# A minibinder on a Methanothrix flavin reductase-like protein

The binder covers a patch of largely hydrophobic β-strand residues, bordered by loops that mix charged and nonpolar side chains. This surface belongs to the flavin reductase-like domain-containing protein from Methanothrix. The 88-residue minibinder meets it with a short strand, four helices and their connecting loops. All structures and effects on binding described here are computed, not measured.

Target sequence: MPVVLISTVSKEGIRNAAPWGCIMPILRPLDEIAIASWLKRDTLENIRDTGEFVVNVPTMDMKEAVDICAKSFPPETDEFEEAGLLPHPSAKVKPPGIAGCVAWMECELAEEILREKYSLIVGRVVHLEGNDDFFDEKGGMDFERARPMSMIVGPDGVCYTHPARGGL

Starting binder: MERKFKGRIDMDEFRRRFEERAKSSSAFAAILDLILSFDFVGAFIVVKKLQKEDDDDDEDLVQIAMFATIMMYLMGLFSGSGYSSFLQ

Computed backbone of the complex, before any changes:
Amino acid sequence: MPVVLISTVSKEGIRNAAPWGCIMPILRPLDEIAIASWLKRDTLENIRDTGEFVVNVPTMDMKEAVDICAKSFPPETDEFEEAGLLPHPSAKVKPPGIAGCVAWMECELAEEILREKYSLIVGRVVHLEGNDDFFDEKGGMDFERARPMSMIVGPDGVCYTHPARGGL
Amino acid sequence: MERKFKGRIDMDEFRRRFEERAKSSSAFAAILDLILSFDFVGAFIVVKKLQKEDDDDDEDLVQIAMFATIMMYLMGLFSGSGYSSFLQ
């Protein structure tokens, strides 16, 4: 399953980043995606307060930063600073993306569907960016260089993986 | 300054252009139907066939290819240019 980082900014201007795996395209309309949210309180609060977030596709080189972003921090903590992340300026929304990622989806909150123990967040993608370092001129990804992060459950728990050409 | 890669997509503009071209091109209509059916691999294969047959770089096809590639990643699917043609 994919591993993404969701970046947000609080109404006070505090940056946040949290890993997420429960994300899927809806595409009805074409620009909608969904995330199932039992998110860290700060990420969900920032989305509710501002209506904006960025979905960042990390590389395998970012494993340490992803692990730091997975930890619990006080709400006043800037997780970009804690994880050593640099901002990638967003075109349409206030939260920055995370520099060095494979791709960025800038999202506006379209709908929150409340349930007893979770929320389903419907986001409208307003801007999509591919990192020029990892995409060819025809729009294809160089997956051997990009190594976009995924995870599997192995014998010893969760392992980070990336797509690779099979059958060497 | 000219850029060959169109890595930045305004999604409102992209959607409108894609839907408009699908009205006048059976190839784009087929690609749109594949995407809306979550057949991103099929959509990518058709895009690559059109890109091979056309000497002009079509910016809409480039943006559709990038969109489909990212959606494949989100679905846990992956298709590289040469790898996708093998799967057919």

Each mutant is made from the running best, initially the starting binder, and compared with it. Mutations always refer to the binder.

## The hydrophobic patch beneath helix 4

The L74R mutant is predicted to bind far more weakly. Leu74, in the binder's helix 4, rests against the target's Ile23, Pro25 and Met105. Arginine keeps Pro25 and Met105 but leaves Ile23 for the target's Pro2 and Val4. These neighbours are all nonpolar, so the likely cost is burying a charge with nothing to compensate it.

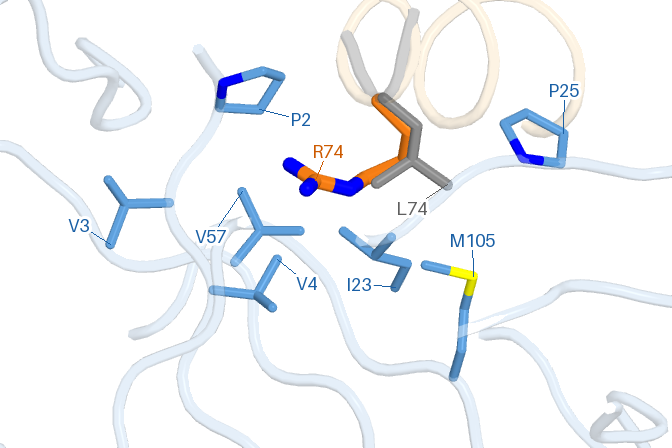
L74R beside target Ile23, Pro25 and Met105, with the old side chain in gray, the new one in orange and target residues in blue. Here and below, any dashes link polar atoms that lie close in one sampled model; some don't hold up in repeat predictions, and the text doesn't count them.

## The strand pairing and the rim

With M11L, K48L and Y83K together, predicted binding is greatly reduced. Binder Met11, in helix 1, lies against the target's Asp31 and its strand from Val125 to Leu128, with a backbone hydrogen bond to Val126. Binder Lys48, in helix 3, only grazes a target loop, and binder Tyr83 has no consistent partner. The mutant cannot be placed reliably on the target, and this result alone does not show which mutation is responsible.

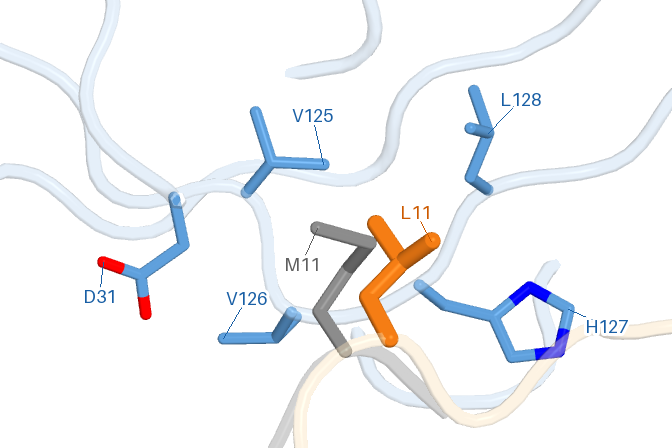
M11L laid onto the earlier design's pose, with target Asp31 and Val125 to Leu128.

The combination F5T, D10Y and M11K is expected to be a much weaker binder. It removes an aromatic ring that meets the target's Phe135 and Glu137, takes away a salt bridge to target Lys92, and puts a charge where methionine lay along the target's strand. Any of these could hurt, but the mutant's position is too uncertain to read new contacts.

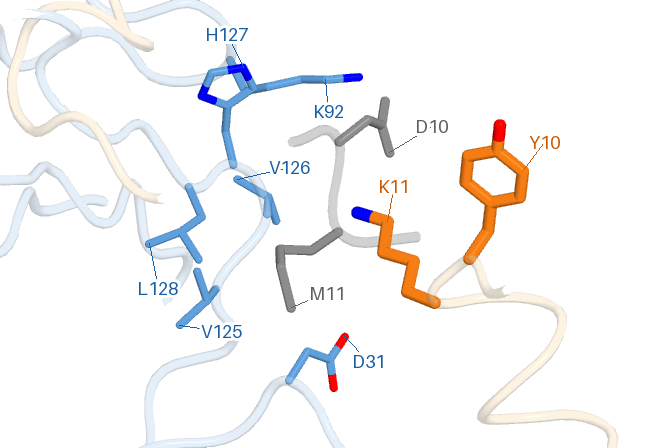
M11K and D10Y laid onto the earlier design's pose, with target Asp31, Lys92 and Val125 to Leu128.

I9L is predicted to be neutral. In the binder's short strand, both isoleucine and leucine touch target Leu128 and share a backbone hydrogen bond with it. A hydrophobic side chain of the same size apparently preserves the pairing. The starting binder remains the running best.

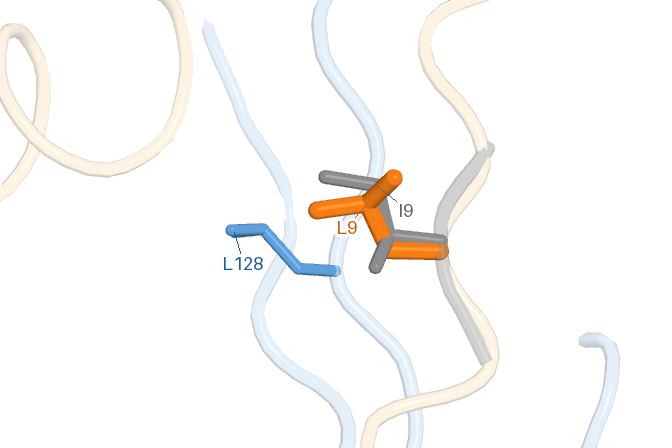
I9L next to target Leu128.

With K48L alone, the modelled interface deteriorates sharply. Binder Lys48 only skims the target's Asp136, Lys138 and Gly140, and the mutant has no reliable placement, so the contacts do not explain so large an effect. Lysine may offer useful charge near Asp136 or favour the binder's own fold. This mutation could by itself account for the result of the earlier combination containing it, leaving the effect of M11L unknown.

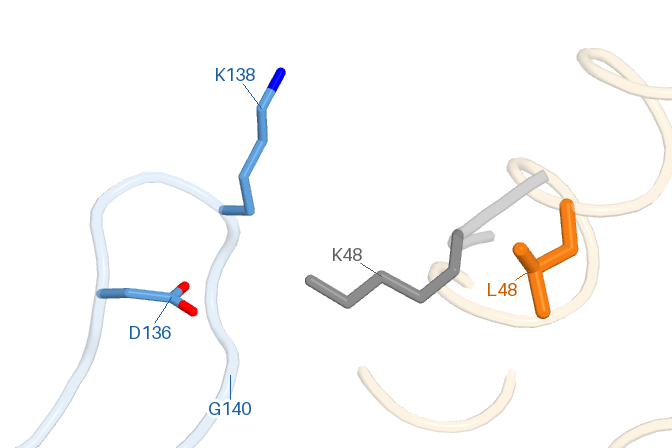
K48L laid onto the earlier design's pose, near target Asp136, Lys138 and Gly140.

Predicted binding is essentially unchanged by M75Y. Methionine at this helix 4 position leans on target Pro25, and tyrosine does the same. There seems to be room for the ring, but it finds no new partner, and the mutation is not kept.

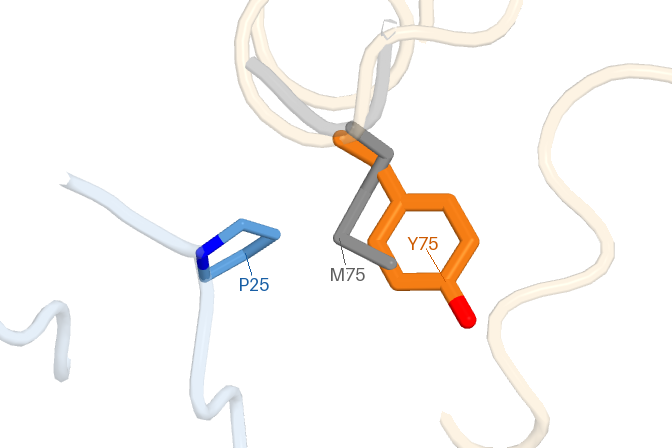
M75Y next to target Pro25.

## The binder's N-terminal segment

The mutant carrying I9G, R15M and A65L is predicted to bind much more weakly. In the running best, binder Ile9 meets target Leu128, binder Arg15 meets target Leu30, and binder Ala65 sits against target Gly139. Glycine may loosen the paired strand, and leucine may crowd a spot suited to alanine. Both ideas are tentative, since the mutations come together and give no dependable model of the complex.

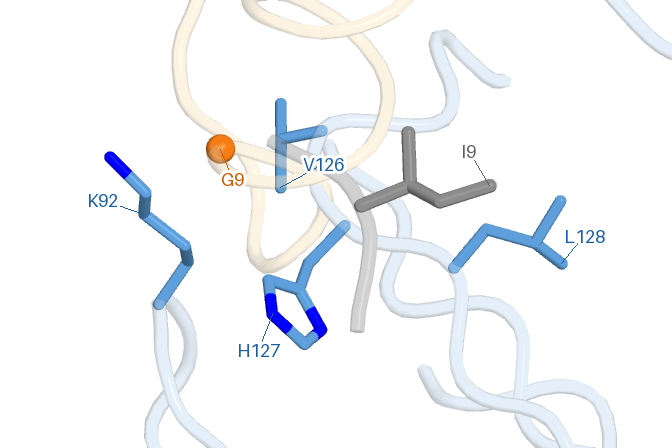
I9G laid onto the earlier design's pose, with target Lys92 and Val126 to Leu128.

R3L is predicted to be beneficial, and this mutant becomes the running best. Neither arginine nor leucine at this N-terminal loop position makes lasting contact with the target. Elsewhere, binder Thr69 gains a hydrogen bond to the backbone of target Met141. The effect may therefore be indirect, as nothing at position 3 itself explains it.

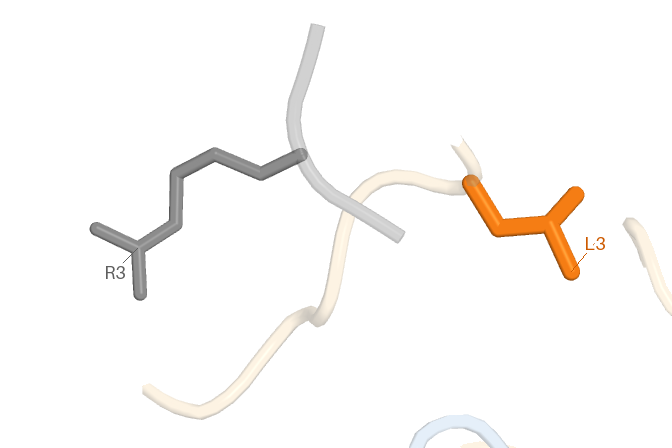
R3L with the old binder laid onto the new pose and no target residue close enough to be drawn.

## Helix 4 and the flanking target loops

Adding I70V, L77I and S79P gives a mutant that is predicted to bind more tightly. In helix 4, binder Ile70 touches the target's Ala103, Leu128 and Phe135, whereas the smaller valine meets Met105 and Phe135. Binder loop positions 77 and 79 have no regular target partner before or after, although proline could stiffen that loop. The gain cannot be assigned to any one mutation, and all three join R3L in the running best.

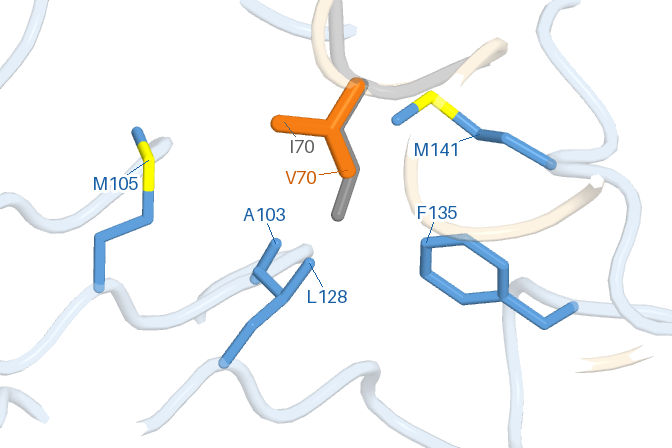
I70V among target Ala103, Met105, Leu128, Phe135 and Met141.

R15K leaves predicted binding about the same. In the running best, Arg15 of helix 1 lies against target Leu30 and forms a salt bridge with target Asp31. Lysine preserves both interactions, which suggests that either long, positive side chain serves. Arginine is retained.

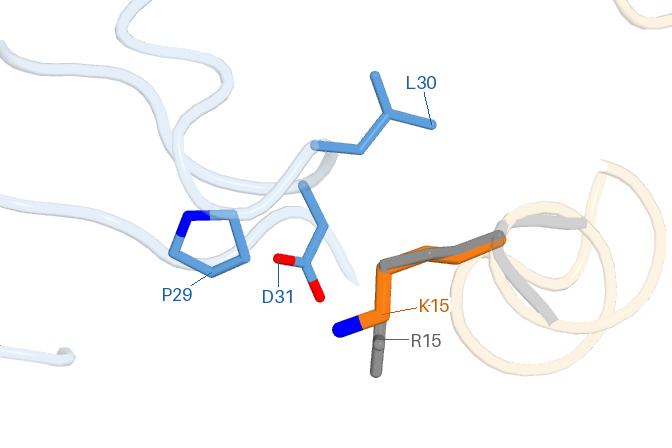
R15K beside target Pro29, Leu30 and Asp31.

The F44Y mutant is expected to bind about as well as the running best. Either ring at this helix 3 position covers target Gly140, where the lack of a side chain leaves the backbone accessible. The added hydroxyl makes no new contact, and phenylalanine stays.

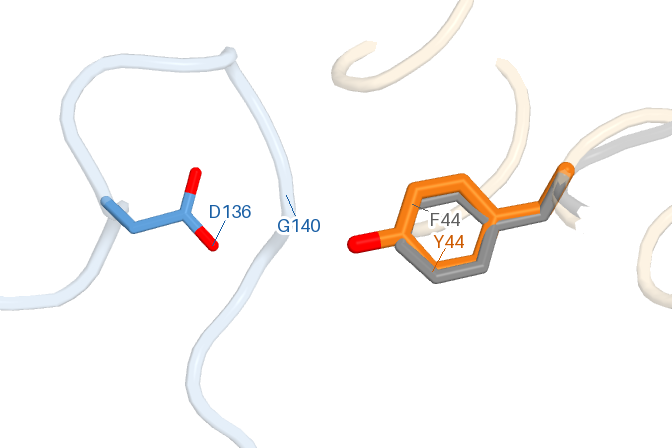
F44Y near target Asp136 and Gly140.

L74I is predicted to be neutral and is not carried forward. Isoleucine keeps the target's Ile23 and Met105 but loses Pro25. Meanwhile, binder Val70 loses touch with target Met105, and binder Tyr83 reaches target Pro163. Taken with L74R, this suggests that nonpolar character matters more at position 74 than the exact branching of the side chain.

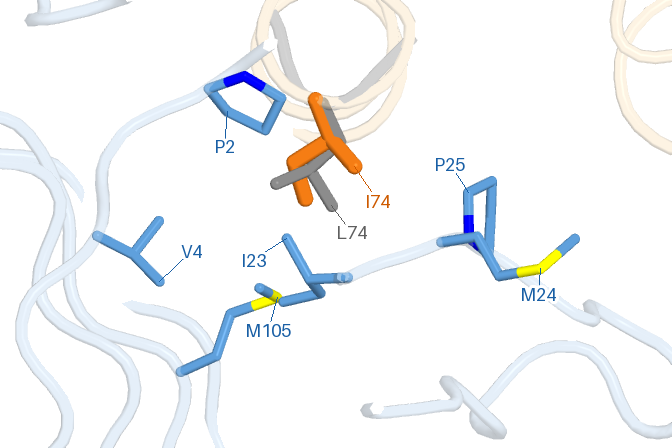
L74I beside target Ile23, Pro25 and Met105.

When Q51N, T69A and Y73V are combined, predicted binding is reduced. Binder Asn51 still touches target Lys138 but lacks glutamine's hydrogen bond to its backbone. Binder Ala69 likewise stays against target Met141 without threonine's hydrogen bond, and no longer meets Gly140 or Phe143.

Binder Tyr73 reaches the target's Pro2, Val57, Pro148 and Met149 and hydrogen-bonds to the backbone of Val3 and Met149. Valine keeps only Pro148 of these, settling against target Met141 and Phe143. Contacts also shift elsewhere, with binder Phe38 losing target Pro25 and Ile26. Each mutation removes hydrogen bonding to the target's backbone, a plausible cause of the decline, though their shares cannot be separated.

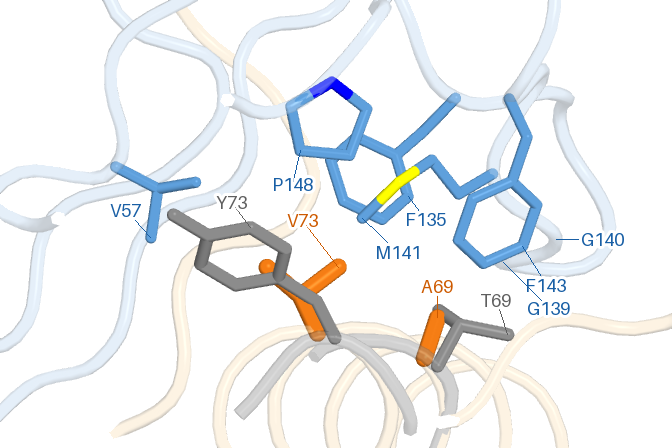
Y73V and T69A with target Val57, Met141, Phe143 and Pro148.

## The Asp31 region and the outer contacts

M11E is predicted to be strongly deleterious. Glutamate keeps the backbone hydrogen bond to target Val126 and still touches Asp31 and Val125, but gives up methionine's contacts with His127 and Leu128. Binder Phe67 also loses target Leu128, and binder Phe38 loses target Ile26. Repulsion from Asp31 and poorer hydrophobic packing are the likely reasons. The earlier mutants that replace Met11 agree with a preference for methionine, but this one isolates the position.

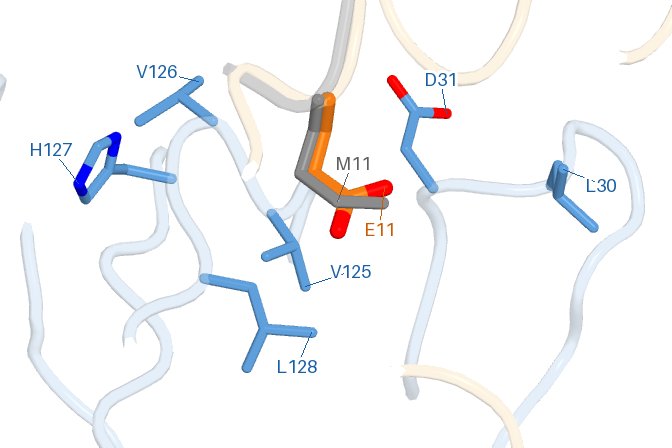
M11E with target Leu30, Asp31 and Val125 to Leu128.

Together, K48R, F67Y and S84D leave predicted binding roughly unchanged. Binder Arg48 forms a salt bridge with target Asp136, and binder Asp84 forms one with target Arg165, where the old residues made only glancing contact. Binder Tyr67 keeps target Leu128 and adds a hydrogen bond to the backbone of Leu30.

However, binder Leu36 loses its backbone hydrogen bond to target Arg28, and binder Phe18 parts from target Leu30. Gains and losses may cancel, and exposed salt bridges often add little because water already solvates the charges well. The running best stays as it is.

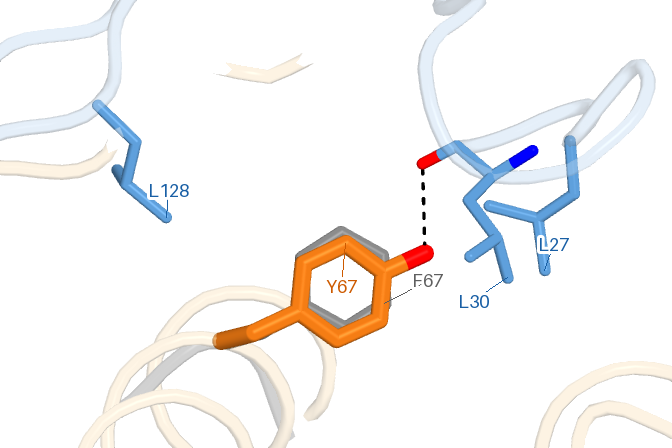
F67Y with target Leu27, Leu30 and Leu128.

With F5R, the modelled interface holds about steady. Binder Phe5, in the N-terminal loop, rests on the target's Phe135 and Gly139, whereas arginine finds no stable partner. Binder Leu3 now touches target Glu137 and binder Met66 lies against target Gly139, which may make up for the missing ring. The mutation is not kept.

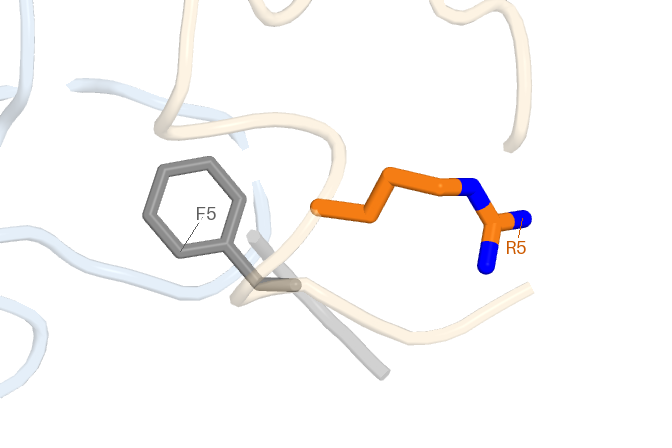
F5R with the old binder laid onto the new pose and no target residue near enough to be drawn.

## The interface as a whole

The best design overall carries R3L, I70V, L77I and S79P. It is expected to be a stronger binder than the starting design, and its interface is modelled with confidence.

Final binder: MELKFKGRIDMDEFRRRFEERAKSSSAFAAILDLILSFDFVGAFIVVKKLQKEDDDDDEDLVQIAMFATVMMYLMGIFPGSGYSSFLQ

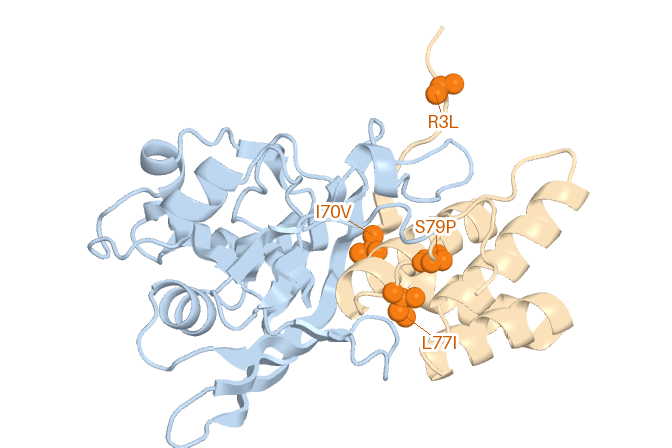
The final complex, with the target in pale blue, the binder in pale orange and the side chains that differ from the start as orange spheres.

The predictions favour a nonpolar helix 4 face over the target's strands. Binder Met66, Val70 and Leu74 together cover the target's Leu128, Phe135, Met105, Ile23 and Pro25, and position 74 accepts leucine or isoleucine. Binder Gln51, Thr69 and Tyr73 are favoured as a group, probably because their side chains can hydrogen-bond to the target's backbone. Val70 is favoured in company with Ile77 and Pro79, and Leu3 helps without a direct contact.

Along the target's strand from Val125 to Gly130, the favoured arrangement is backbone pairing, with isoleucine or leucine at binder position 9 and methionine at 11. At the rim, lysine or arginine suits position 15, beside target Asp31. Position 48, near target Asp136, also appears to prefer a positive side chain. Positions 44 and 75 tolerate tyrosine and position 5 tolerates arginine, all without gain.

The predictions argue against arginine in the hydrophobic patch at binder position 74, glutamate at 11, leucine at 48, and shortening 51, 69 and 73 together. They give little reason to expect tighter binding simply from extra salt bridges at the rim.